Scientist: The target is a RimJ/RimL family N-acetyltransferase from Breznakia, possibly just one domain of it: MESERLLLRPFSLDDAEALYQLAKDEEVGINAGWEKHTSVEMSKEVIENIFMKSEQYAIILKEDSKIIGAVGLVPDPKRENPDVKMLGYWIGKAYWRNGYATEASNIVLEDAFENKGYERISVYHYAYNEGSKAVIEKLGFVYEGYQHQSSKRYDGVVLDDVLYSMSKEDYQKRKEAERK

The starting design is a 70-residue minibinder: PDIEALIRLARLYGPAFADAFRQFIEENREEFESGDPEVIERALRRFARQYRSGHFPALVHQAMVEKVRE

Predicted structure:
């Protein structure tokens, strides 16, 4: 799966050092709701036990073949219907503000709606997270609600969530509008 | 499935989450020691509902279910 600048591929154990170099920066994970990686071994465990066993992809910058982040789907934990998949993504700090999160997410959405037959993808951001809000809105997700005190992060901090989703029909309407 | 393996998965999200999971296991020991994957999987779903989370902790939950099904 690819775009103009990006390639998406599964993680492999050989990616552990590169993943660690990106994920050890506390600013990367805290806004996405996961704890920074503290060692290459932790990154290897995340790859082996989480990423390789799920619908998660390494985001590869074609220019230099380096990993710059991750993107993927999981059955939506905020609904009773697991057929709705939740989108998640993060980009290494050095690669922020280049549109890579939006570009990588579009690759996943295209595959999900056109190839995998999914009918709805969800996504959320912490209420304070203006960057993620901008990405989600640019992707064309439809607002669904605001949930007060709905997330308890890895460090115990309680946060408000803003919820969105996109149906296959919403996706197709966006694609039609983009042709103009 | 090895209870310690499930706790190791919980630690990948964080120590507070892992501590909550340990406490849940102690309170529901009979289910986790039942040897029945379906019983254990139902217990894991109850834990997930009590400790709601976002994308990454949902990945951890999915990994736990897969470990149980092995």
């Amino acid at each position: 799966m690819e775009s103009e600048r990006l390639l998406l591929r599964p993680f492999s154990l050989d990616d552990a050092e590169a993943l660690y170099q990106l994920a050890k920066d506390e600013e990367v994970g805290i806004n996405a709701g996961w704890e920074k990686h503290t060692s290459v071994e932790m990154s290897k465990e995340v790859i082996e036990n989480i990423f390789m066993k799920s619908e998660q992809y390494a985001i590869i910058l074609k220019e230099d073949s380096k990993i710059i982040g991750a993107v993927g789907l999981v059955p939506d934990p905020k609904r009773e219907n697991p057929d709705v998949k939740m989108l998640g993504y993060w980009i290494g700090k050095a690669y922020w503000r280049n549109g890579y999160a939006t570009e990588a997410s579009n690759i996943v959405l295209e595959d999900a709606f056109e190839n995998k037959g999914y009918e709805r993808i969800s996504v959320y951001h912490y209420a304070y997270n203006e960057g993620s809000k901008a990405v989600i809105e640019k992707l064309g997700f439809v607002y669904e609600g605001y949930q007060h005190q709905s997330s308890k992060r890895y460090d115990g901090v309680v946060l408000d969530d803003v919820l969105y989703s996109m149906s296959k029909e919403d996706y197709q309407k966006r694609k039609e509008a983009e042709r103009k | 499935p090895d209870i310690e393996a499930l706790i190791r998965l919980a630690r990948l999200y964080g120590p507070a989450f892992a501590d909550a999971f340990r406490q849940f296991i102690e309170e529901n020991r009979e289910e986790f020691e039942s040897g029945d994957p379906e019983v254990i999987e139902r217990a894991l779903r109850r834990f997930a509902r009590q400790y709601r989370s976002g994308h990454f902790p949902a990945l951890v939950h999915q990994a736990m279910v897969e470990k149980v099904r092995e």

How does it sit?

Colleague: Structures and binding effects here are all predictions from modelled interfaces, not measurements. In the binder's first helix, Leu9 and Leu12 lie against a target helix, while Tyr13 reaches the target loops carrying Trp34 and Tyr154. In the fourth helix, His55, Ala58 and Leu59 meet the target's strands around Val74, and Phe56 touches its Trp34 and Val46.

Scientist: In the first round, what's the verdict on Tyr13 to Arg with His55 to Phe?

Colleague: Unfavourable, with weaker predicted binding. Tyr13 packs against the target's Trp34, Arg153 and Tyr154 and makes two backbone-directed hydrogen bonds, whereas arginine only grazes Tyr154. Phe55 gives up histidine's hydrogen bonds to the target backbone but packs more widely. Either substitution could be responsible, and the starting design remains the incumbent, our best so far.

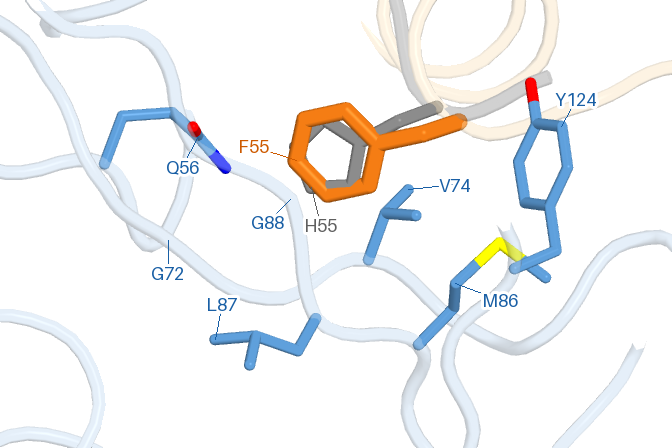
His55 to Phe, old side chain gray and new orange, with target residues including Val74, Met86 and Tyr124 in blue. Here and below, any dashes link polar atoms that lie close in one sampled model; only those that persist from model to model count as bonds in the text.

Scientist: Is Tyr51 to Asn with His55 to Phe better, worse or the same?

Colleague: Better, as predicted, so both enter the incumbent. Position 51 has no steady target contact either way. Phe55 keeps histidine's packing on the target's Val74, Met86, Leu87 and Gly88, and adds Gln56, Gly72 and Leu73. A nonpolar ring plausibly suits this largely hydrophobic patch, though it isn't tested alone. Arg13 now looks like the earlier liability.

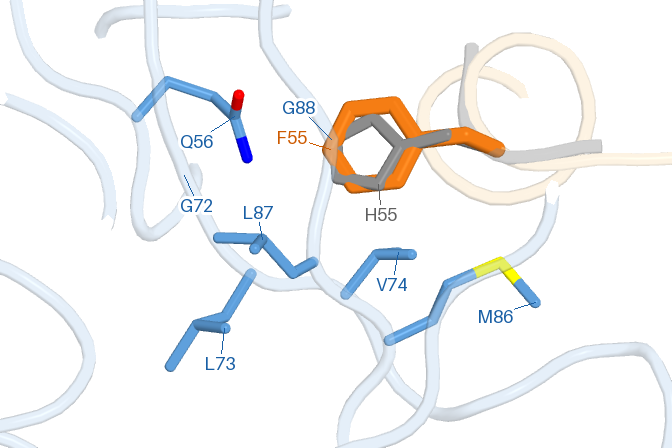
His55 to Phe among the target's Gln56, Leu73, Val74, Met86 and Leu87.

Scientist: With Pro1 to Val and Tyr13 to Leu, should we expect improvement?

Colleague: No, expect a decline. Position 1 makes no steady contact with either side chain. Tyr13 packs on the target's Tyr154 and hydrogen-bonds to its backbone, but leucine, with neither ring nor hydroxyl, hardly reaches it. The binder's Leu9 and Leu12 also lose contacts, so tyrosine may help seat the first helix.

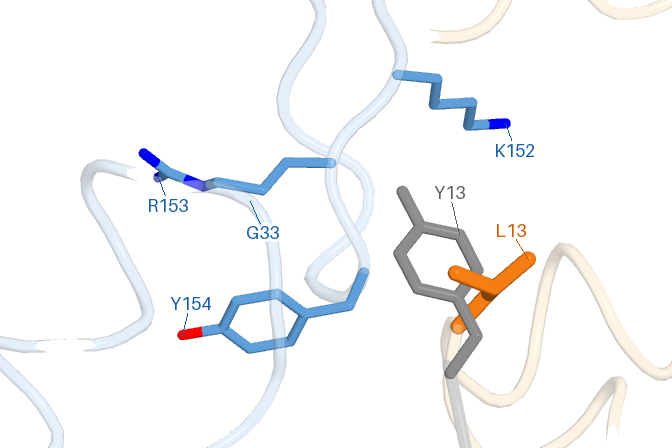
Tyr13 to Leu near the target's Gly33, Arg153 and Tyr154.

Scientist: Is complex formation favoured or disfavoured by Ala16 to Ile with Arg52 to Phe?

Colleague: Neither, in the prediction, so the incumbent stands. Ala16 only brushes the target's Tyr154, while isoleucine rests on Asp155. Phe52 loses most of arginine's contact with the target's Pro77. These changes may cancel, or both may matter little.

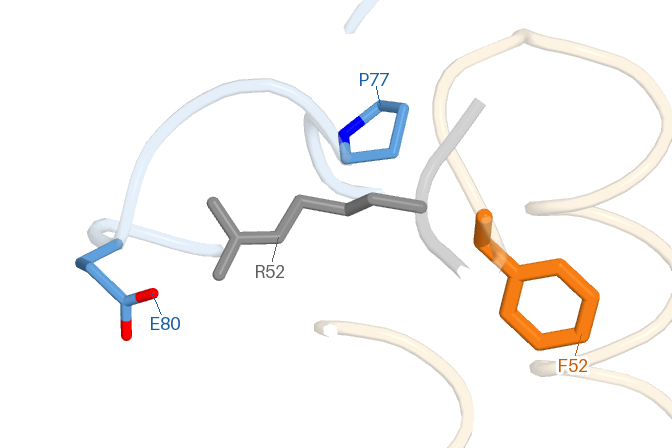
Arg52 to Phe beside the target's Pro77 and Glu80.

Scientist: Is binding lost with Ala63 to Leu and Glu70 to Val?

Colleague: Yes, predicted binding declines sharply, and no reliable pose emerges. In the incumbent, Ala63 sits against the target's Ile50, and Glu70 forms a salt bridge with its Lys53. Leucine might crowd the first site and valine cannot pair with lysine, but without a pose these are guesses.

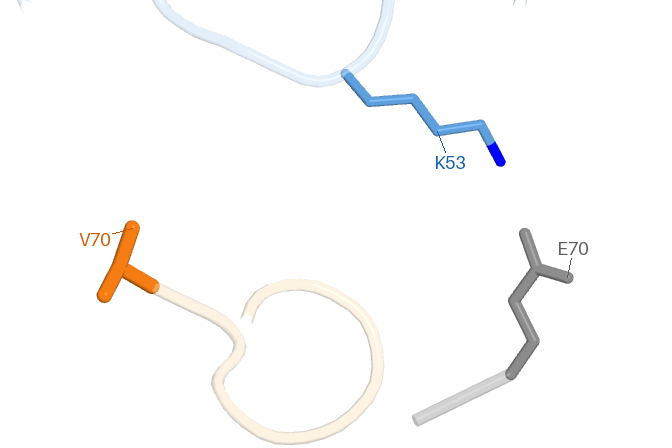
Glu70 to Val near the target's Lys53, with the variant laid onto the earlier design's pose.

Scientist: What's the verdict on Pro15 to Ala with Ala16 to Asp?

Colleague: Neutral. Predicted binding is about unchanged, so neither is kept. Proline barely meets the target's Glu35, while Ala15 hydrogen-bonds to it through its backbone, plausibly using the amide hydrogen proline lacks. Tyr13 gains contacts with the target's Trp34 and Glu35 too. Asp16, however, lies against the target's Asp155, where like charges may offset those gains.

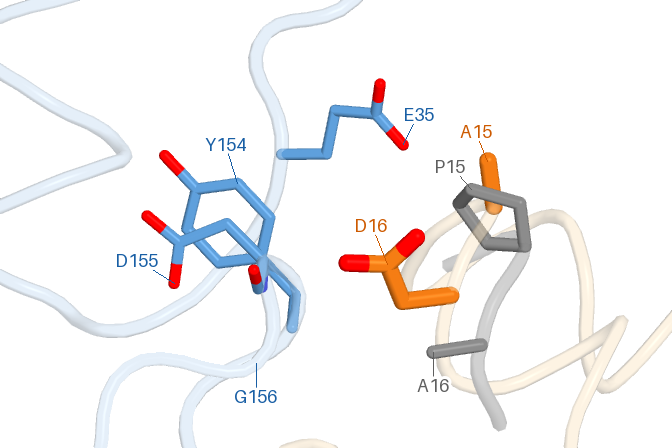
Pro15 to Ala and Ala16 to Asp beside the target's Glu35, Tyr154 and Asp155.

Scientist: How does Arg52 to Glu with Gly54 to Phe compare with the incumbent?

Colleague: It's predicted to be worse. Glu52 leaves the target's Pro77 and just skims Lys152. Gly54 hardly touches anything, whereas phenylalanine presses against the target's Lys78, Tyr124, Ser151 and Asp161. That mostly polar setting may suit a large hydrophobic ring poorly, or the loop may need glycine's flexibility. The glutamate could also contribute.

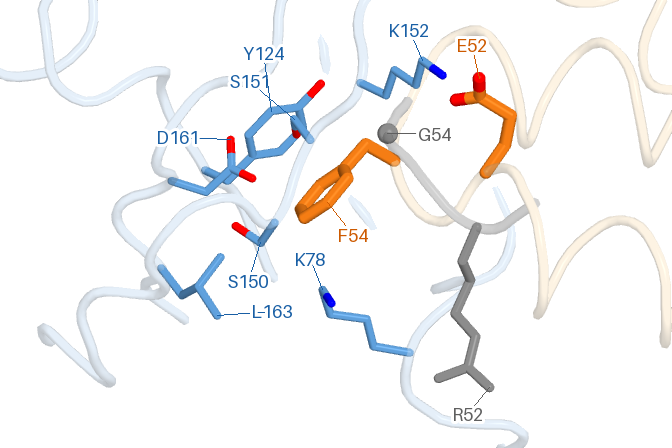
Arg52 to Glu and Gly54 to Phe near the target's Lys78, Tyr124, Lys152 and Asp161.

Scientist: If we introduce Pro15 to Ser and Ala16 to His, should the binder improve?

Colleague: Yes, improvement is expected, and both join the incumbent. Ser15 makes the backbone hydrogen bond to the target's Glu35, and Tyr13 again gains its Trp34 and Glu35 contacts. His16 rests on the target's Asp155 and Gly156. Since the alanine and aspartate pair makes similar contacts without benefit, avoiding a negative charge beside Asp155 may matter, though serine could help too.

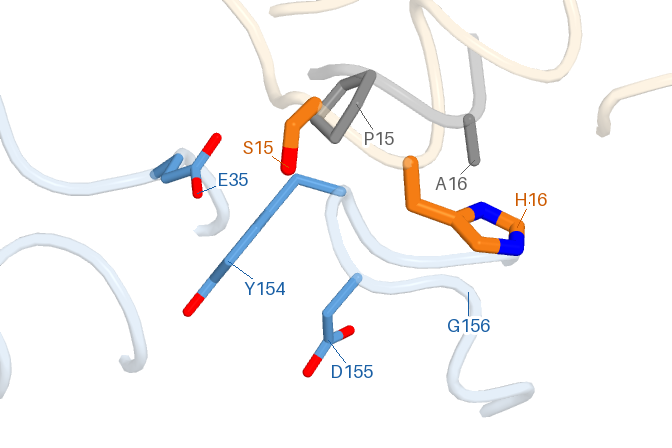
Pro15 to Ser and Ala16 to His beside the target's Glu35, Asp155 and Gly156.

Scientist: Do Gly54 to Tyr and Gln62 to Trp favour complex formation?

Colleague: It's strongly disfavoured in the prediction. Tyr54 meets the target's Pro77 and Lys78 and hydrogen-bonds to the backbone of Ser150. Gln62 packs on the target's Pro75, and tryptophan adds Ser54, Glu55 and Lys85. But the pose shifts, and the binder's Leu12 loses its hold on the target's Glu45 and Ile50. The added bulk may displace the binder.

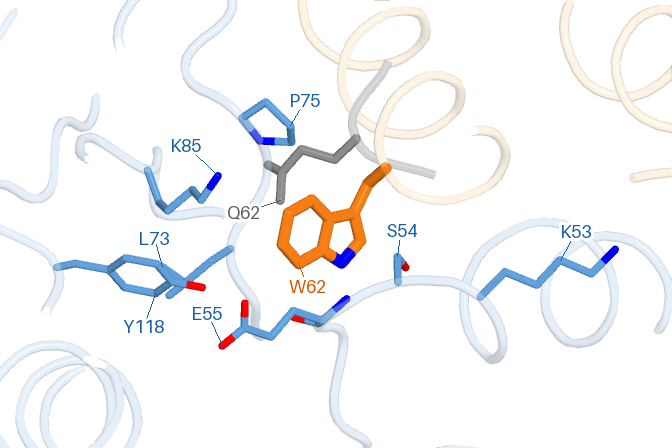
Gln62 to Trp near the target's Ser54, Glu55, Pro75 and Lys85, with the old binder laid onto the new pose.

Scientist: Do we lose binding with Arg8 to Tyr and Ala63 to Arg?

Colleague: Yes, modelled binding declines. Unlike Arg8, Tyr8 engages the target, hydrogen-bonding to Glu45 and Asn49. Arg63 bonds to the backbone of that same Asn49 but brings positive charge close to the target's Lys53, and the binder's Glu70 loses its salt bridge. Repulsion or crowding may outweigh the new bonds.

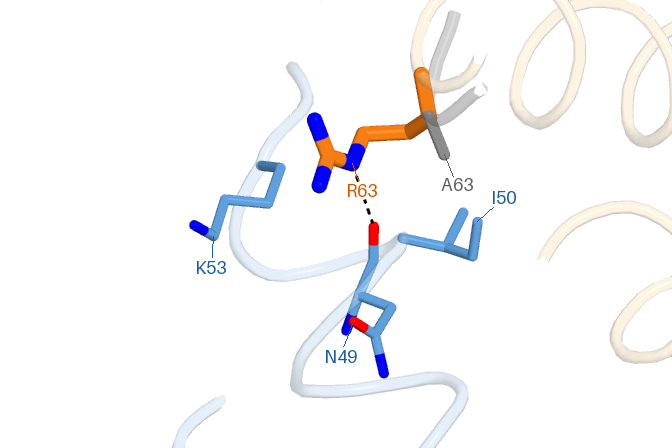
Ala63 to Arg beside the target's Asn49, Ile50 and Lys53.

Scientist: And the verdict on Ser15 to Ala with Phe55 to Thr?

Colleague: Unfavourable, with weaker binding expected. Ala15 preserves the backbone bond to the target's Glu35. Thr55 still touches the target's Val74, Met86 and Gly88 but loses Gln56, Gly72, Leu73 and Leu87, along with a backbone hydrogen bond to Tyr124. An underfilled patch seems the likelier cause.

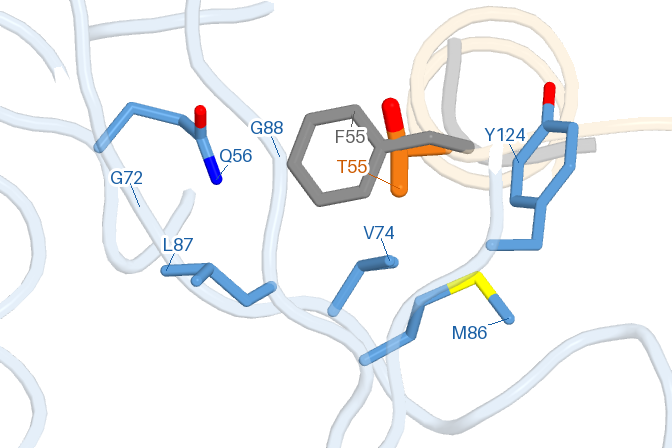
Phe55 to Thr among the target's Gln56, Val74, Met86, Leu87 and Tyr124.

Scientist: Is Tyr13 to Leu with Leu59 to Glu better, worse or the same?

Colleague: Far worse, by prediction, with no trustworthy pose. Leu13 already appears in one weaker variant. Leu59 normally nestles against the target's Ile50, Gln56 and Val74, and burying a charge in that mostly nonpolar spot would probably be costly. The pair may undermine both contact helices at once.

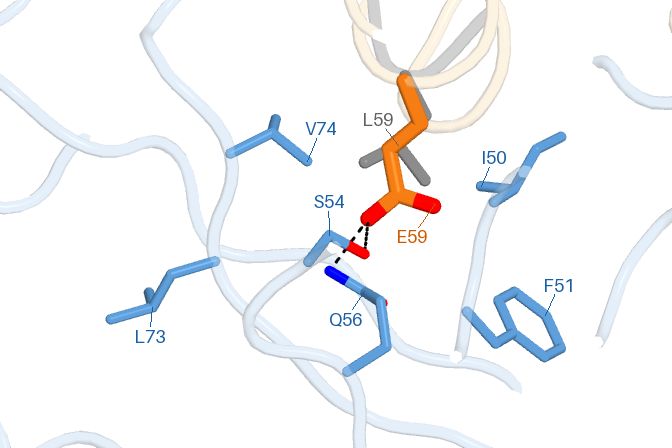
Leu59 to Glu near the target's Ile50, Gln56 and Val74.

Scientist: Should we expect a gain from Phe17 to Ile with Ala63 to Glu?

Colleague: No, expect a steep decline. Ile17 packs on the target's Tyr154, which phenylalanine only brushes, and Glu63 forms a salt bridge with its Lys53. Yet the binder's His16 comes away from the target's Asp155 and Gly156, and its Phe56 from Ile50. These contacts don't fully explain so large a drop. Leucine, arginine and glutamate at 63 all appear in weaker variants, suggesting size matters more than charge, though each comes with another substitution.

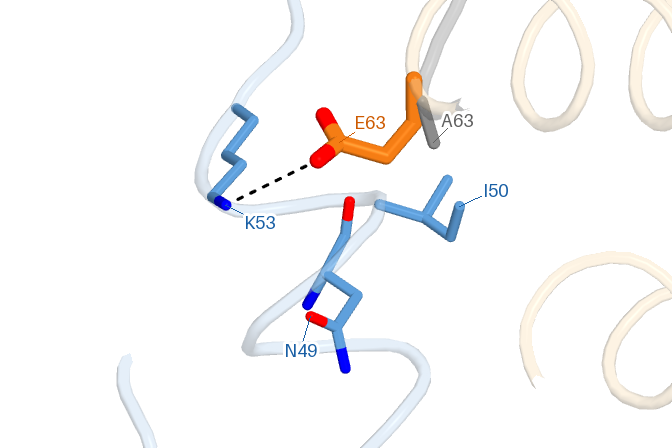
Ala63 to Glu beside the target's Asn49, Ile50 and Lys53.

Scientist: Is complex formation favoured or disfavoured by Ala48 to Met with Arg52 to Ala?

Colleague: Favoured, in the prediction, and both are carried forward. Position 48 has no steady target contact before or after. Arg52 by now packs on the target's Ser150, whereas alanine just grazes Lys152. The binder's Phe56 regains the target's Val46, while His16 loses Gly156 and Glu70 its salt bridge, so that bridge seems dispensable. The contacts offer no clear explanation for the gain.

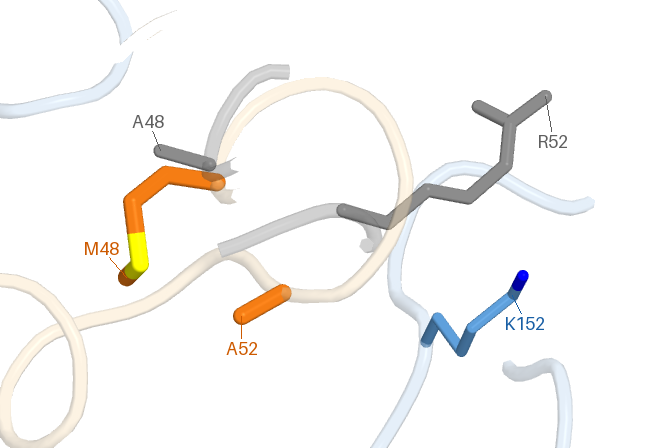
Ala48 to Met and Arg52 to Ala with the target's Lys152, the old binder laid onto the new pose.

Scientist: Is binding lost with Arg45 to Asp and His61 to Gln?

Colleague: No, it's predicted to be preserved, without improving, so the incumbent stays. Neither position steadily contacts the target in either form, which probably explains the tolerance, although the binder's Phe56 slips off the target's Val46.

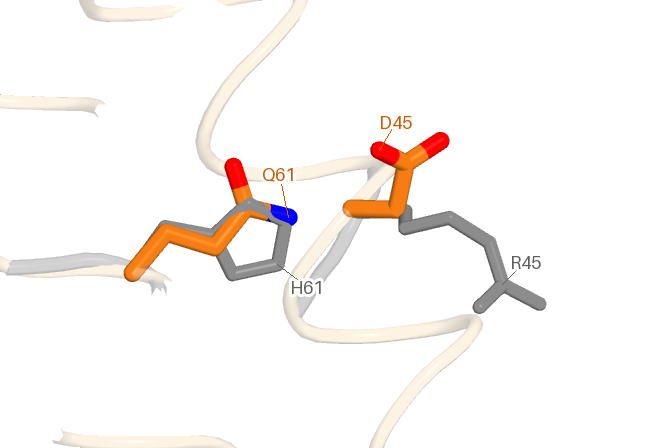
Arg45 to Asp and His61 to Gln, with no target residue close enough to be drawn.

Scientist: Which design comes out best overall?

Colleague: The one with Pro15 to Ser, Ala16 to His, Ala48 to Met, Tyr51 to Asn, Arg52 to Ala and His55 to Phe. It has a confidently modelled interface and is predicted to bind far better than the start. Its sequence is: PDIEALIRLARLYGSHFADAFRQFIEENREEFESGDPEVIERALRRFMRQNASGFFPALVHQAMVEKVRE

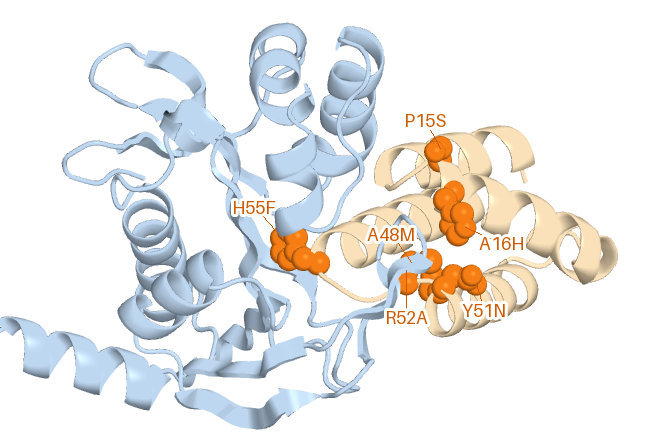
The whole final complex, target pale blue and binder pale orange, with side chains that differ from the start as orange spheres.

Scientist: So what does this target want from a binder?

Colleague: The predictions favour a large nonpolar ring at binder position 55, over the target's Val74, Met86 and Leu87, supported by hydrophobic Leu12, Phe56 and Leu59 around its Val46 and Ile50. They favour tyrosine at 13, packing on the target's Trp34 and Tyr154 and hydrogen-bonding to the latter's backbone. Nearby, they favour serine at 15, bonding to the target's Glu35, paired with histidine at 16 against its Asp155.

Because substitutions come in pairs, the warnings are inferences. The predictions favour keeping 54 and 63 small, with alanine sufficient at 52. They argue against arginine or leucine at 13, a small side chain at 55, a charge at 59 and a bulky ring at 62. Extra contacts, even a new salt bridge, bring no predicted benefit in several variants where established ones give way.